# Mutating a minibinder against a Salibaculum response regulatory domain

The target is a response regulatory domain-containing protein from Salibaculum, possibly just one domain of it.

Target sequence: MTPDHTSRTETVDCDGMIVLVVVGMTALRQSYDGGLSGVQFTESAGLAGLLAEGVSPTLVLSPLAGPGFDAVTIAQTLQAAGYRGVYYATTRPLPDPDMVKREVARVAPDVIFDLLLPQDMARLMRSARG

Starting binder sequence: MSEEEEAIYELTYQVAYKFLKAMVYSIKNFKTLLEATYVIIVMLLDELLEEKGGMTQKEIEKKAKEMVKELEKRLKKELNQ

Predicted structure:
Amino acid sequence: MTPDHTSRTETVDCDGMIVLVVVGMTALRQSYDGGLSGVQFTESAGLAGLLAEGVSPTLVLSPLAGPGFDAVTIAQTLQAAGYRGVYYATTRPLPDPDMVKREVARVAPDVIFDLLLPQDMARLMRSARG
Amino acid sequence: MSEEEEAIYELTYQVAYKFLKAMVYSIKNFKTLLEATYVIIVMLLDELLEEKGGMTQKEIEKKAKEMVKELEKRLKKELNQ
């Protein structure tokens, strides 16, 4: 499916373009200045609509889980929309981060997914606990 | 500032720096790259500091802006060879 004739300007440029979509961070959205182009906040329920409107971000960010979503459901939405960019999820240290990565890979093989805090987080938190 | 709080700041800075290095060739707009980094820092501080009783949103944003300024300076130095 190629929805490339809805708009003649499919190339990314600085003005008016969304490069980053942030899912599920309501408090941050309210405090964020909002005047900088390139960043779009949404709740998980609105993500599919943004993508269907032609928003094609380079990067999607979310917590690993939040109200009404987790990384698997976000990844499924991205995959279904044909998103091939990067999706990072943030979280506290996990006992088995590779299991999360495998689950996401199974449902969203074309999405480039990673956890921001898998191994480095666990090691540094152990040092801090002393 | 507590030892655990300092460790959280240090961890957040290191994750943000690794993000910058991983994404510098994918997010070509430098301003947008720094905005993404700021968002990541706020997300991490909100999550990690909540375990310690939390910070206000304004305190988190202030710290995040400070970290972004340091990261920007470091990144520009590495890019302006």

Nothing here was measured in a lab: all structures and binding effects are computational predictions.

## 1. F19L+L44H

In the starting binder, our first parent, Phe19 rested against the target's Leu59 and Tyr88, while Leu44 grazed Thr90. When F19L+L44H was introduced, the predicted complex was much weaker, and the variant was dropped.

Leu19 kept Tyr88 but lost Leu59, His44 met the target's Leu116, and the binder shifted. Shrinking one hydrophobic side chain while making another polar probably loosened the fit.

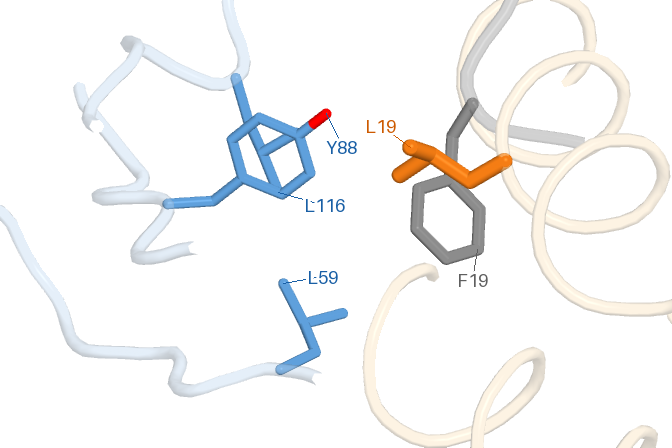
F19L beside the target's Leu59, Tyr88 and Leu116, with the old side chain gray, the new one orange and target residues blue. These views use one predicted model apiece and draw its polar contacts as dashes; only those that persist from model to model count as bonds in the text.

## 2. K18E+E47Q

Let's talk about K18E+E47Q. Both original residues formed salt bridges, Lys18 with the target's Asp120 and Glu47 with its Arg92. The pair was predicted to help binding, and this variant became the parent.

Glu18 had no lasting contact, but Gln47 hydrogen-bonded to both the backbone and side chain of the target's Thr90, where the binder's Leu44 now settled too. An amide can donate as well as accept hydrogen bonds, which may explain the gain, though neither mutation was tested alone.

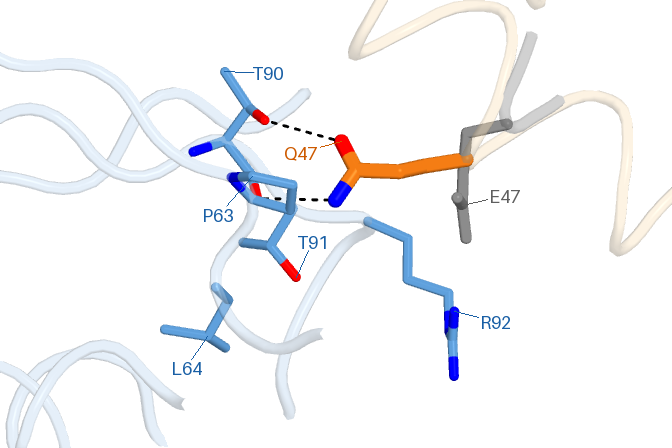
E47Q with the target's Thr90, Thr91 and Arg92.

## 3. E10D+S26I

The binder's Glu10 formed a salt bridge with the target's Arg123, and Ser26 brushed Thr58. Predicted binding after E10D+S26I was sharply reduced, so the parent stayed.

Asp10 lost the bridge, plausibly because aspartate is a carbon shorter, and Ile26 only skimmed Thr58 and Val86. Hydrophobic contacts slipped elsewhere too, including the one between the binder's Leu11 and the target's Leu124.

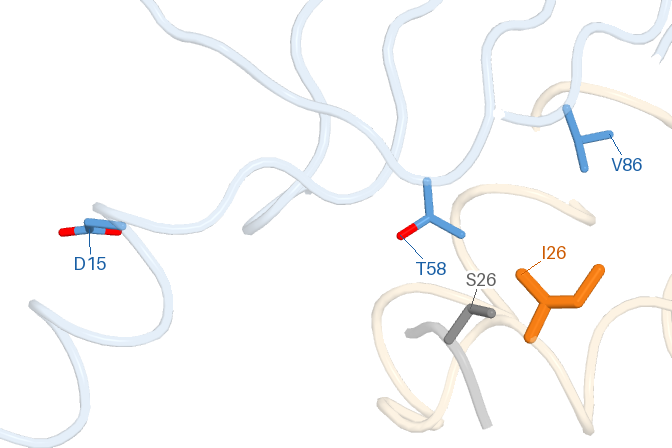
S26I near the target's Asp15, Thr58 and Val86.

## 4. E35Q+A36E

On the binder's second helix, Glu35 lay against the target's Tyr32 and Leu36, while Ala36 sat just within reach of Leu20, Leu59 and Leu61. Carrying E35Q+A36E, the binder was severely impaired in predicted binding relative to the parent, and was discarded.

It could not be placed reliably, so its contacts are unknown. Forcing a charged glutamate in among leucines is one likely problem.

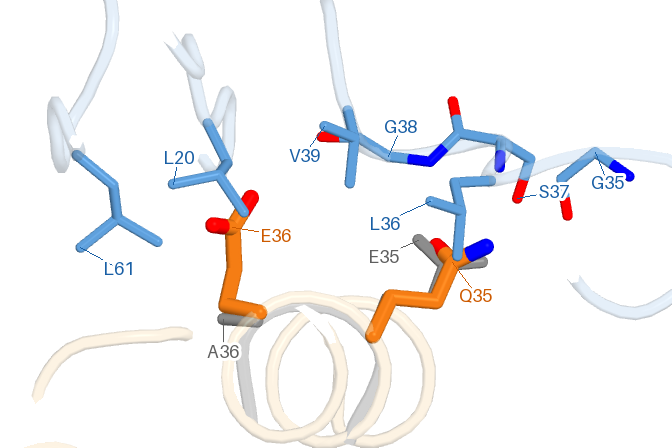
E35Q+A36E overlaid on the parent's pose, with the target's Leu20, Leu36 and Leu61.

## 5. S26T+I27E

The binder's Ser26 ends the first helix and Ile27 sits in the following loop. Both lightly touched the target's Thr58, and Ile27 also grazed Leu59. When S26T+I27E was introduced, the modelled complex was far weaker, and the parent was kept.

Again, no trustworthy arrangement emerged. Threonine is a modest change from serine, so suspicion falls on the charge placed near Leu59.

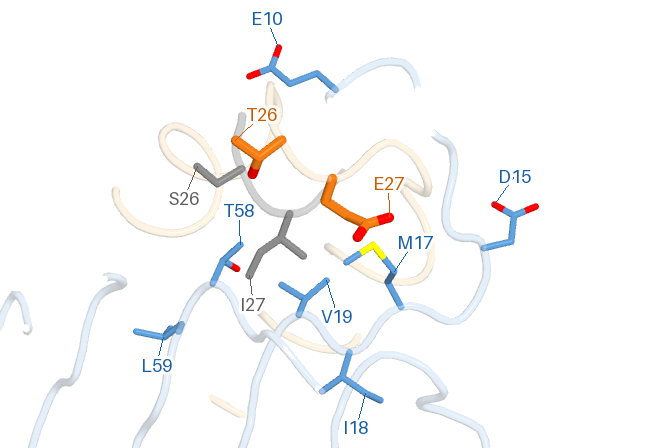
S26T+I27E with the target's Val19, Thr58 and Leu59.

## 6. S26R+I40V+E61K

Next comes S26R+I40V+E61K. The binder's Ser26 skimmed the target's Thr58, Ile40 nestled against Leu61 and Leu116, and Glu61, on the third helix, hydrogen-bonded to Ser31. The trio was predicted to help binding and was carried forward.

Arg26 leaned on the target's Val86, Val40 kept both leucines, and Lys61 bonded to the backbone of Ser31. The binder's Met23 and Val39 also picked up Leu59 and Tyr32, respectively. Arginine's reach and a slightly smaller residue at 40 may have improved the seating, but the credit cannot be divided.

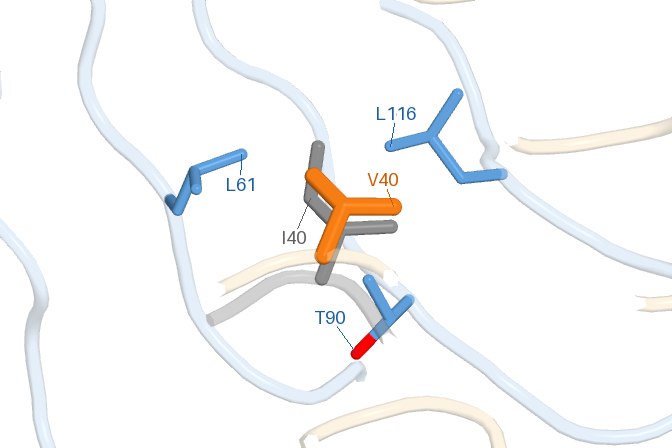
I40V with the target's Leu61, Thr90 and Leu116.

## 7. E4F+M23V+V40K

The binder's Glu4 brushed the target's Ser127 and Arg129, Met23 pressed against Leu59 and Tyr88, and Val40 against Leu61 and Leu116. Computed binding after E4F+M23V+V40K was greatly reduced, leaving the parent in place.

The binder docked differently, with Phe4 and Val23 out of regular contact and Lys40 paired with the target's Asp70. A lysine probably could not be buried among the leucines, and valine lacks methionine's reach.

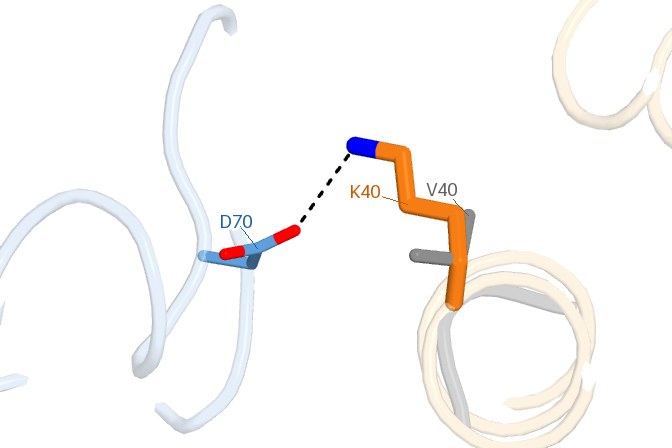
V40K and the target's Asp70, with the parent and variant binders superimposed.

## 8. V15T+K61E

The binder's Val15 touched the target's Leu116 and Leu117, while Lys61 bonded to the backbone of Ser31. Carrying V15T+K61E, the binder was essentially unchanged in predicted binding, and the parent stayed.

Thr15, similar in shape to valine, held Leu116 but lost Leu117. Glu61 only grazed Ser31. Since this reversed E61K at no evident cost, lysine probably was not the main source of the gain in variant 6.

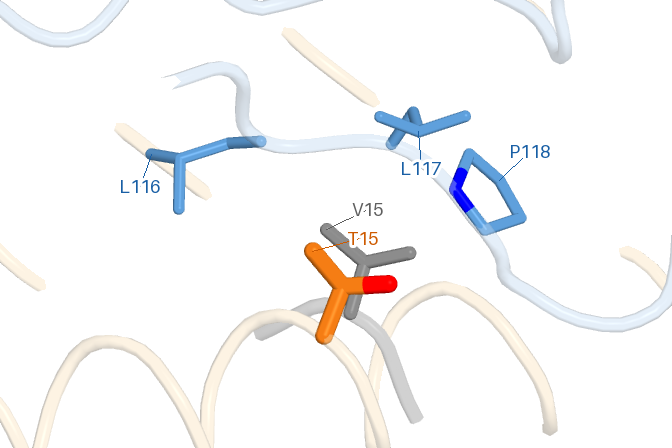
V15T beside the target's Leu116, Leu117 and Pro118.

## 9. E10A+T32S+M43F

The binder's Glu10 paired with the target's Arg123, and Thr32 touched Val19. Met43 was surrounded by Met25, Leu28, Leu61, Ser62, Pro63 and Thr90. When E10A+T32S+M43F was introduced, the predicted complex was much weaker, and the mutations were dropped.

Ala10 gave up the salt bridge, while Ser32 kept Val19. Phe43 lost Leu28, Leu61 and Ser62, suggesting that a rigid ring follows this pocket less well than flexible methionine.

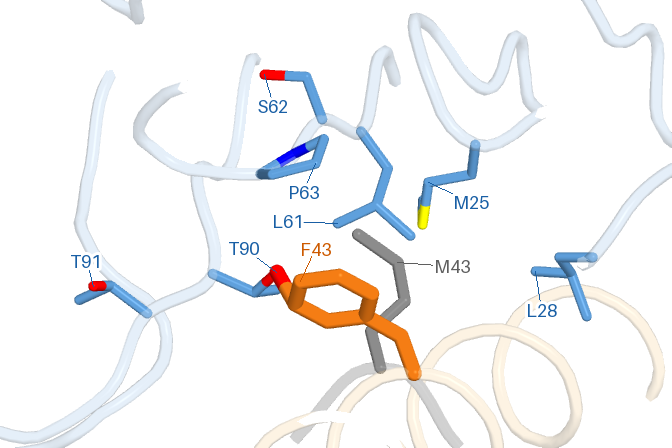
M43F among the target's Met25, Leu28, Leu61, Ser62, Pro63 and Thr90.

## 10. E35W+V40W+Q57N

Let's turn to E35W+V40W+Q57N. In the parent, Glu35 lay on the target's Leu36, Val40 met Leu61 and Leu116, and Gln57 brushed Ser31. The combination was predicted to hurt binding badly and was set aside.

The model gave no dependable placement. Two tryptophans on the contacting face of one helix may simply be too bulky, especially where a valine had sufficed.

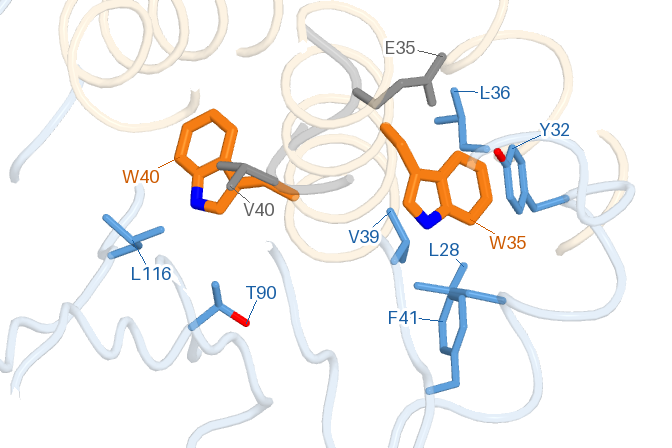
E35W+V40W with the target's Tyr32, Leu36, Phe41 and Leu116.

## 11. A7T+M23Y+T32M

The binder's Ala7 grazed the target's Ser127, Met23 rested on Leu59 and Tyr88, and Thr32 on Val19. Predicted binding after A7T+M23Y+T32M fell steeply, so the parent remained.

Thr7 made no consistent contact, but Tyr23 kept both partners and hydrogen-bonded to Tyr88, and Met32 added Gly38. Meanwhile, the binder's Phe19 lost Leu116 and Arg26 lost Val86. The tyrosine may have displaced these neighbors on its helix, costing more than its new bond supplied.

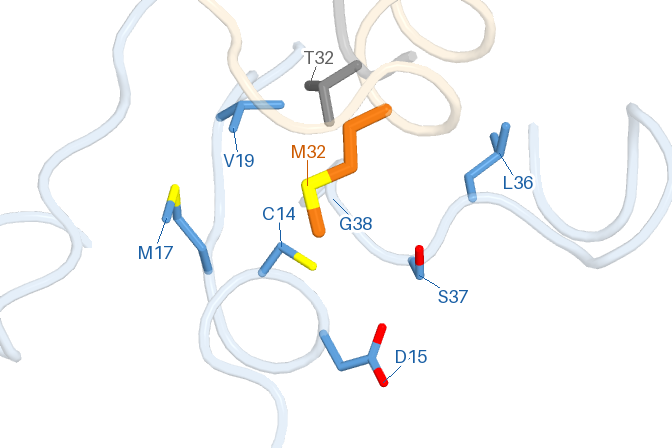
T32M near the target's Val19, Leu36, Ser37 and Gly38.

## 12. A7M+D46N

The binder's Ala7 had only a glancing contact with the target's Ser127, and Asp46 had no regular partner. Carrying A7M+D46N, the binder was improved in predicted binding and became the new parent.

Met7 reached the target's Met125, Asn46 stayed out of contact, and the binder's Lys61 lost its hydrogen bond to Ser31. Extending the hydrophobic interface along the first helix is the likeliest explanation, although removing the charge at 46 could also have contributed.

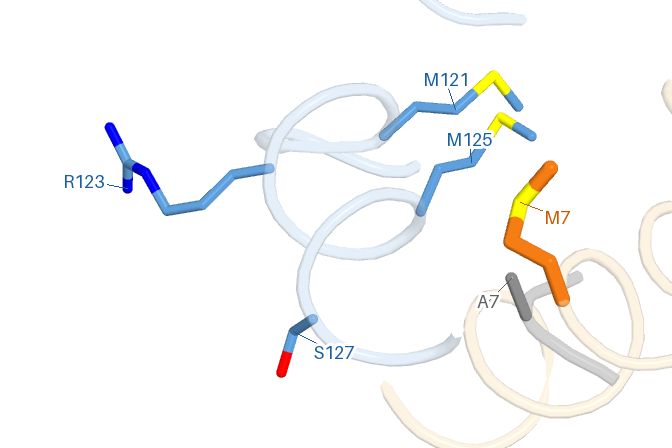
A7M with the target's Met121, Arg123, Met125 and Ser127.

## 13. F19Y+E35R

The binder's Phe19 sat against the target's Leu59, Tyr88 and Leu116. Glu35 touched Leu36 and hydrogen-bonded to the backbone of Ser37 and Gly38. When F19Y+E35R was introduced, the computed complex was far weaker, and the parent was retained.

The binder adopted another orientation, with Tyr19 at the target's Ser37 and Val39, and Arg35 unengaged. The added hydroxyl may not suit the original hydrophobic site, and arginine cannot accept hydrogen bonds as glutamate does.

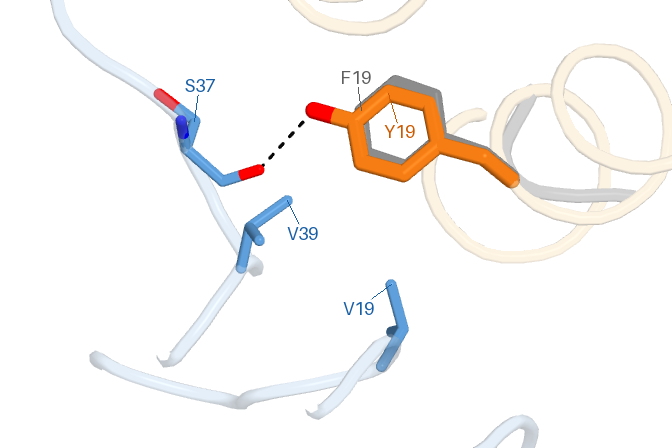
F19Y with the target's Val19, Ser37 and Val39, the parent and variant binders superimposed.

## 14. E3R+E51D

Now for E3R+E51D. The binder's Glu3 had no stable partner, while Glu51 lay along the target's Arg92 and formed a salt bridge with it. The pair was predicted to leave binding about the same and was not adopted.

Arg3 stayed clear of the target, and Asp51 preserved the bridge with less side-chain packing. Arg92 is long and sits in a loop, so it can presumably accommodate either acid.

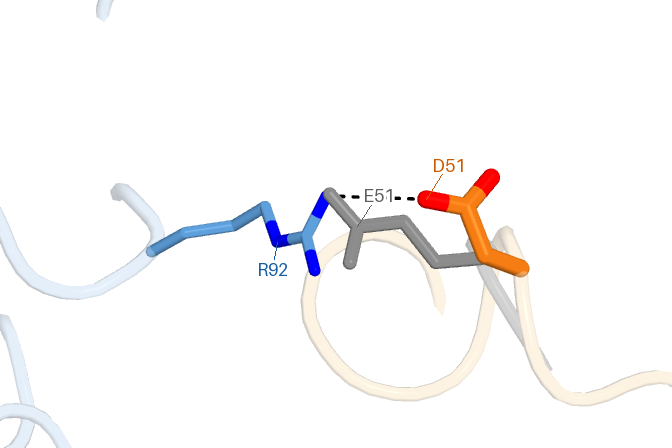
E51D and the target's Arg92.

## 15. F19I+L48V+Q57D

In the parent, Phe19 contacted the target's Leu59, Tyr88 and Leu116, Leu48 leaned on Arg92 and Pro118, and Gln57 skimmed Gln30. Predicted binding after F19I+L48V+Q57D was greatly reduced, and the variant was dropped.

Its position on the target was too uncertain to read contacts from. Isoleucine and valine are smaller than the residues they replaced and branch close to the backbone, so they may have left gaps in both places.

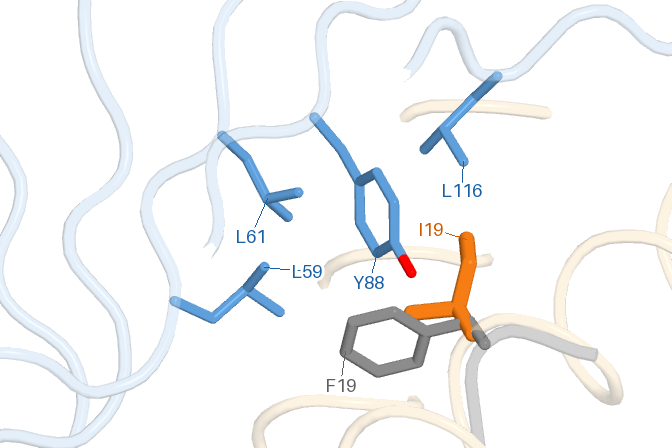
F19I with the target's Leu59, Leu61, Tyr88 and Leu116.

## 16. T32M+V39I

The binder's Thr32 touched the target's Gly38, and the binder's Val39 sat against Val21 and Leu61. Carrying T32M+V39I, the binder roughly matched the parent in predicted binding and did not replace it.

Met32 spread across the target's Val19, Leu36, Gly38 and Val39, while Ile39 moved to Val22 and Tyr32. The binder's Lys31 and Glu35 lost their hydrogen bonds to the Ser37–Gly38 loop, though Glu35 gained one to Tyr32. Gains and losses apparently cancelled, which also makes T32M a less likely culprit in variant 11.

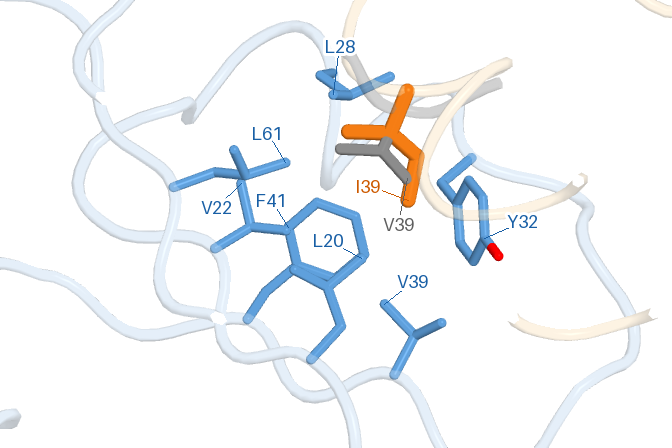
V39I among the target's Val22, Tyr32 and Leu61.

## 17. F19L+E35S+L48F

The binder's Phe19 met the target's Leu59, Tyr88 and Leu116, Glu35 held the Leu36–Gly38 loop, and Leu48 touched Arg92 and Pro118. When F19L+E35S+L48F was introduced, the predicted complex was weaker, so the parent stayed.

Leu19 retained only Tyr88, as in variant 1. Ser35 kept Leu36 and the bond to Ser37 but lost Gly38, while Phe48 preserved its contacts. The binder's Thr32 gained hydrogen bonds to Ser37, though probably too little to offset the thinner packing at 19.

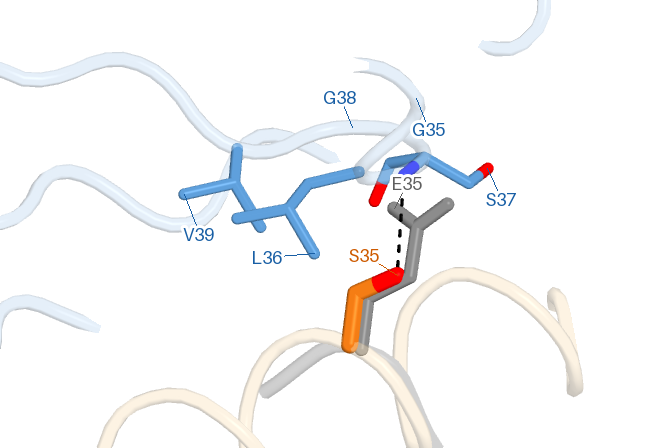
E35S beside the target's Leu36, Ser37 and Gly38.

## 18. Q57L+K61A

Let's look at Q57L+K61A, both on the binder's third helix. Gln57 brushed the target's Gln30, and Lys61 rested on Ser31. The pair was predicted to make little difference to binding and was not kept.

Leu57 grazed Met25 and Leu28, and Ala61 stayed just within reach of Ser31. The binder's second helix gained contacts with the target's Ile18 and Leu20, to no evident benefit. Both mutated positions seem peripheral.

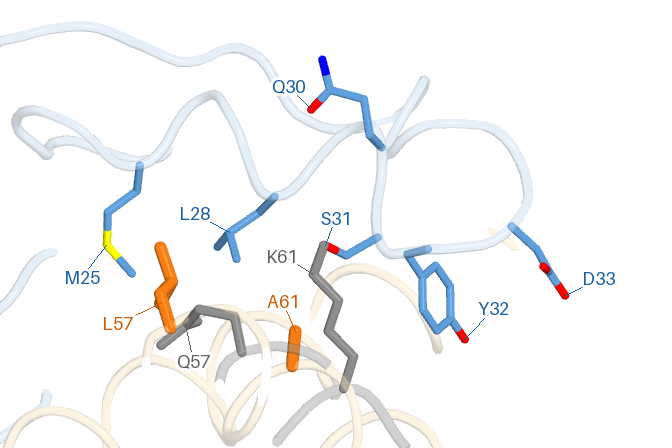
Q57L+K61A near the target's Met25, Leu28, Gln30 and Ser31.

## 19. E10M+M43Y

In this parent, Glu10 only skimmed the target's Ala128, while Met43 fitted against Leu61, Ser62, Pro63 and Thr90. Computed binding after E10M+M43Y was sharply reduced, and the variant was discarded.

Met10 found no lasting partner. Tyr43 hydrogen-bonded to Thr90 and touched Met25 and Leu28, but lost Leu61 through Pro63, and contacts along the binder's first helix slipped. As with Phe43, the ring may have disturbed the fit. Both variants also replaced Glu10, however, so the effects cannot be separated.

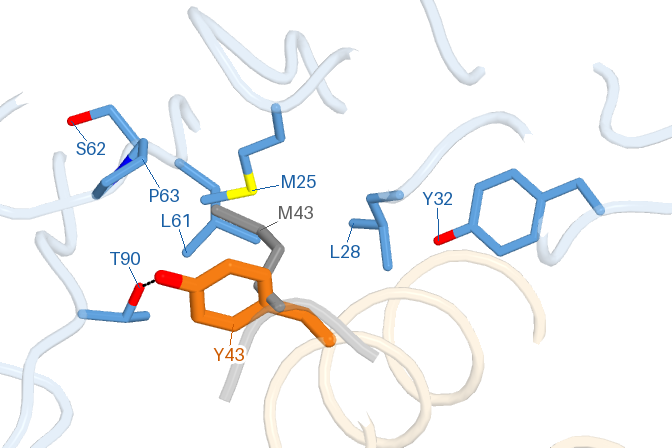
M43Y among the target's Met25, Leu28, Leu61, Ser62, Pro63 and Thr90.

## The final design

The best design was variant 12, carrying A7M+K18E+S26R+I40V+D46N+E47Q+E61K. Its predicted binding was far better than the starting binder's, and its interface was modelled with confidence.

Final binder sequence: MSEEEEMIYELTYQVAYEFLKAMVYRIKNFKTLLEATYVVIVMLLNQLLEEKGGMTQKEIKKKAKEMVKELEKRLKKELNQ

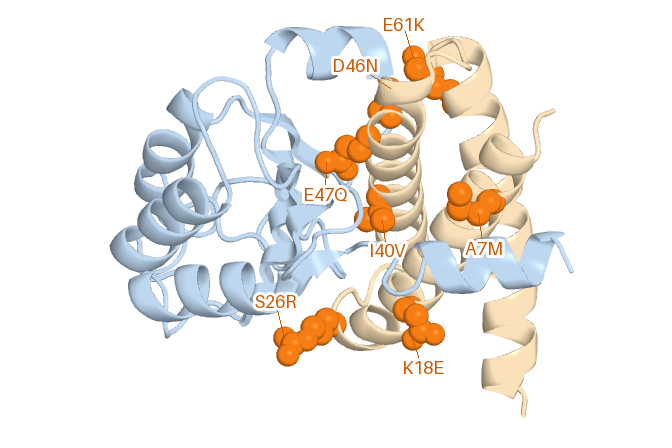
The final complex, with the target pale blue, the binder pale orange and side chains that differ from the start as orange spheres.

## What this target wants

The predictions favor a closely fitted hydrophobic face built from two binder helices. On the first, Met7, Leu11 and Val15 cover the target's Leu116–Met125 stretch, while Phe19 and Met23 sit on Leu59 and Tyr88, with long Arg26 reaching Val86. On the second, small Ala36, Val39 and Val40 and flexible Met43 lie over the target's strands around Leu61, and Leu48 meets Pro118.

At the edges, they favor polar groups with specific partners: the binder's Glu35 for the target's Ser37–Gly38 backbone, Gln47 for Thr90, and an acid at 51 for Arg92. Binder positions 3, 57 and 61 appeared permissive.

Most mutations were tested in combination, so the warnings are inferences. The predictions argue against charges at binder positions 27, 36 and 40, aromatic rings at 23, 40 and 43, and shortening Met23. Every variant that replaced Phe19, Glu35 or Glu10 also fared worse, although Glu10's slight contact in the final design does little to explain why.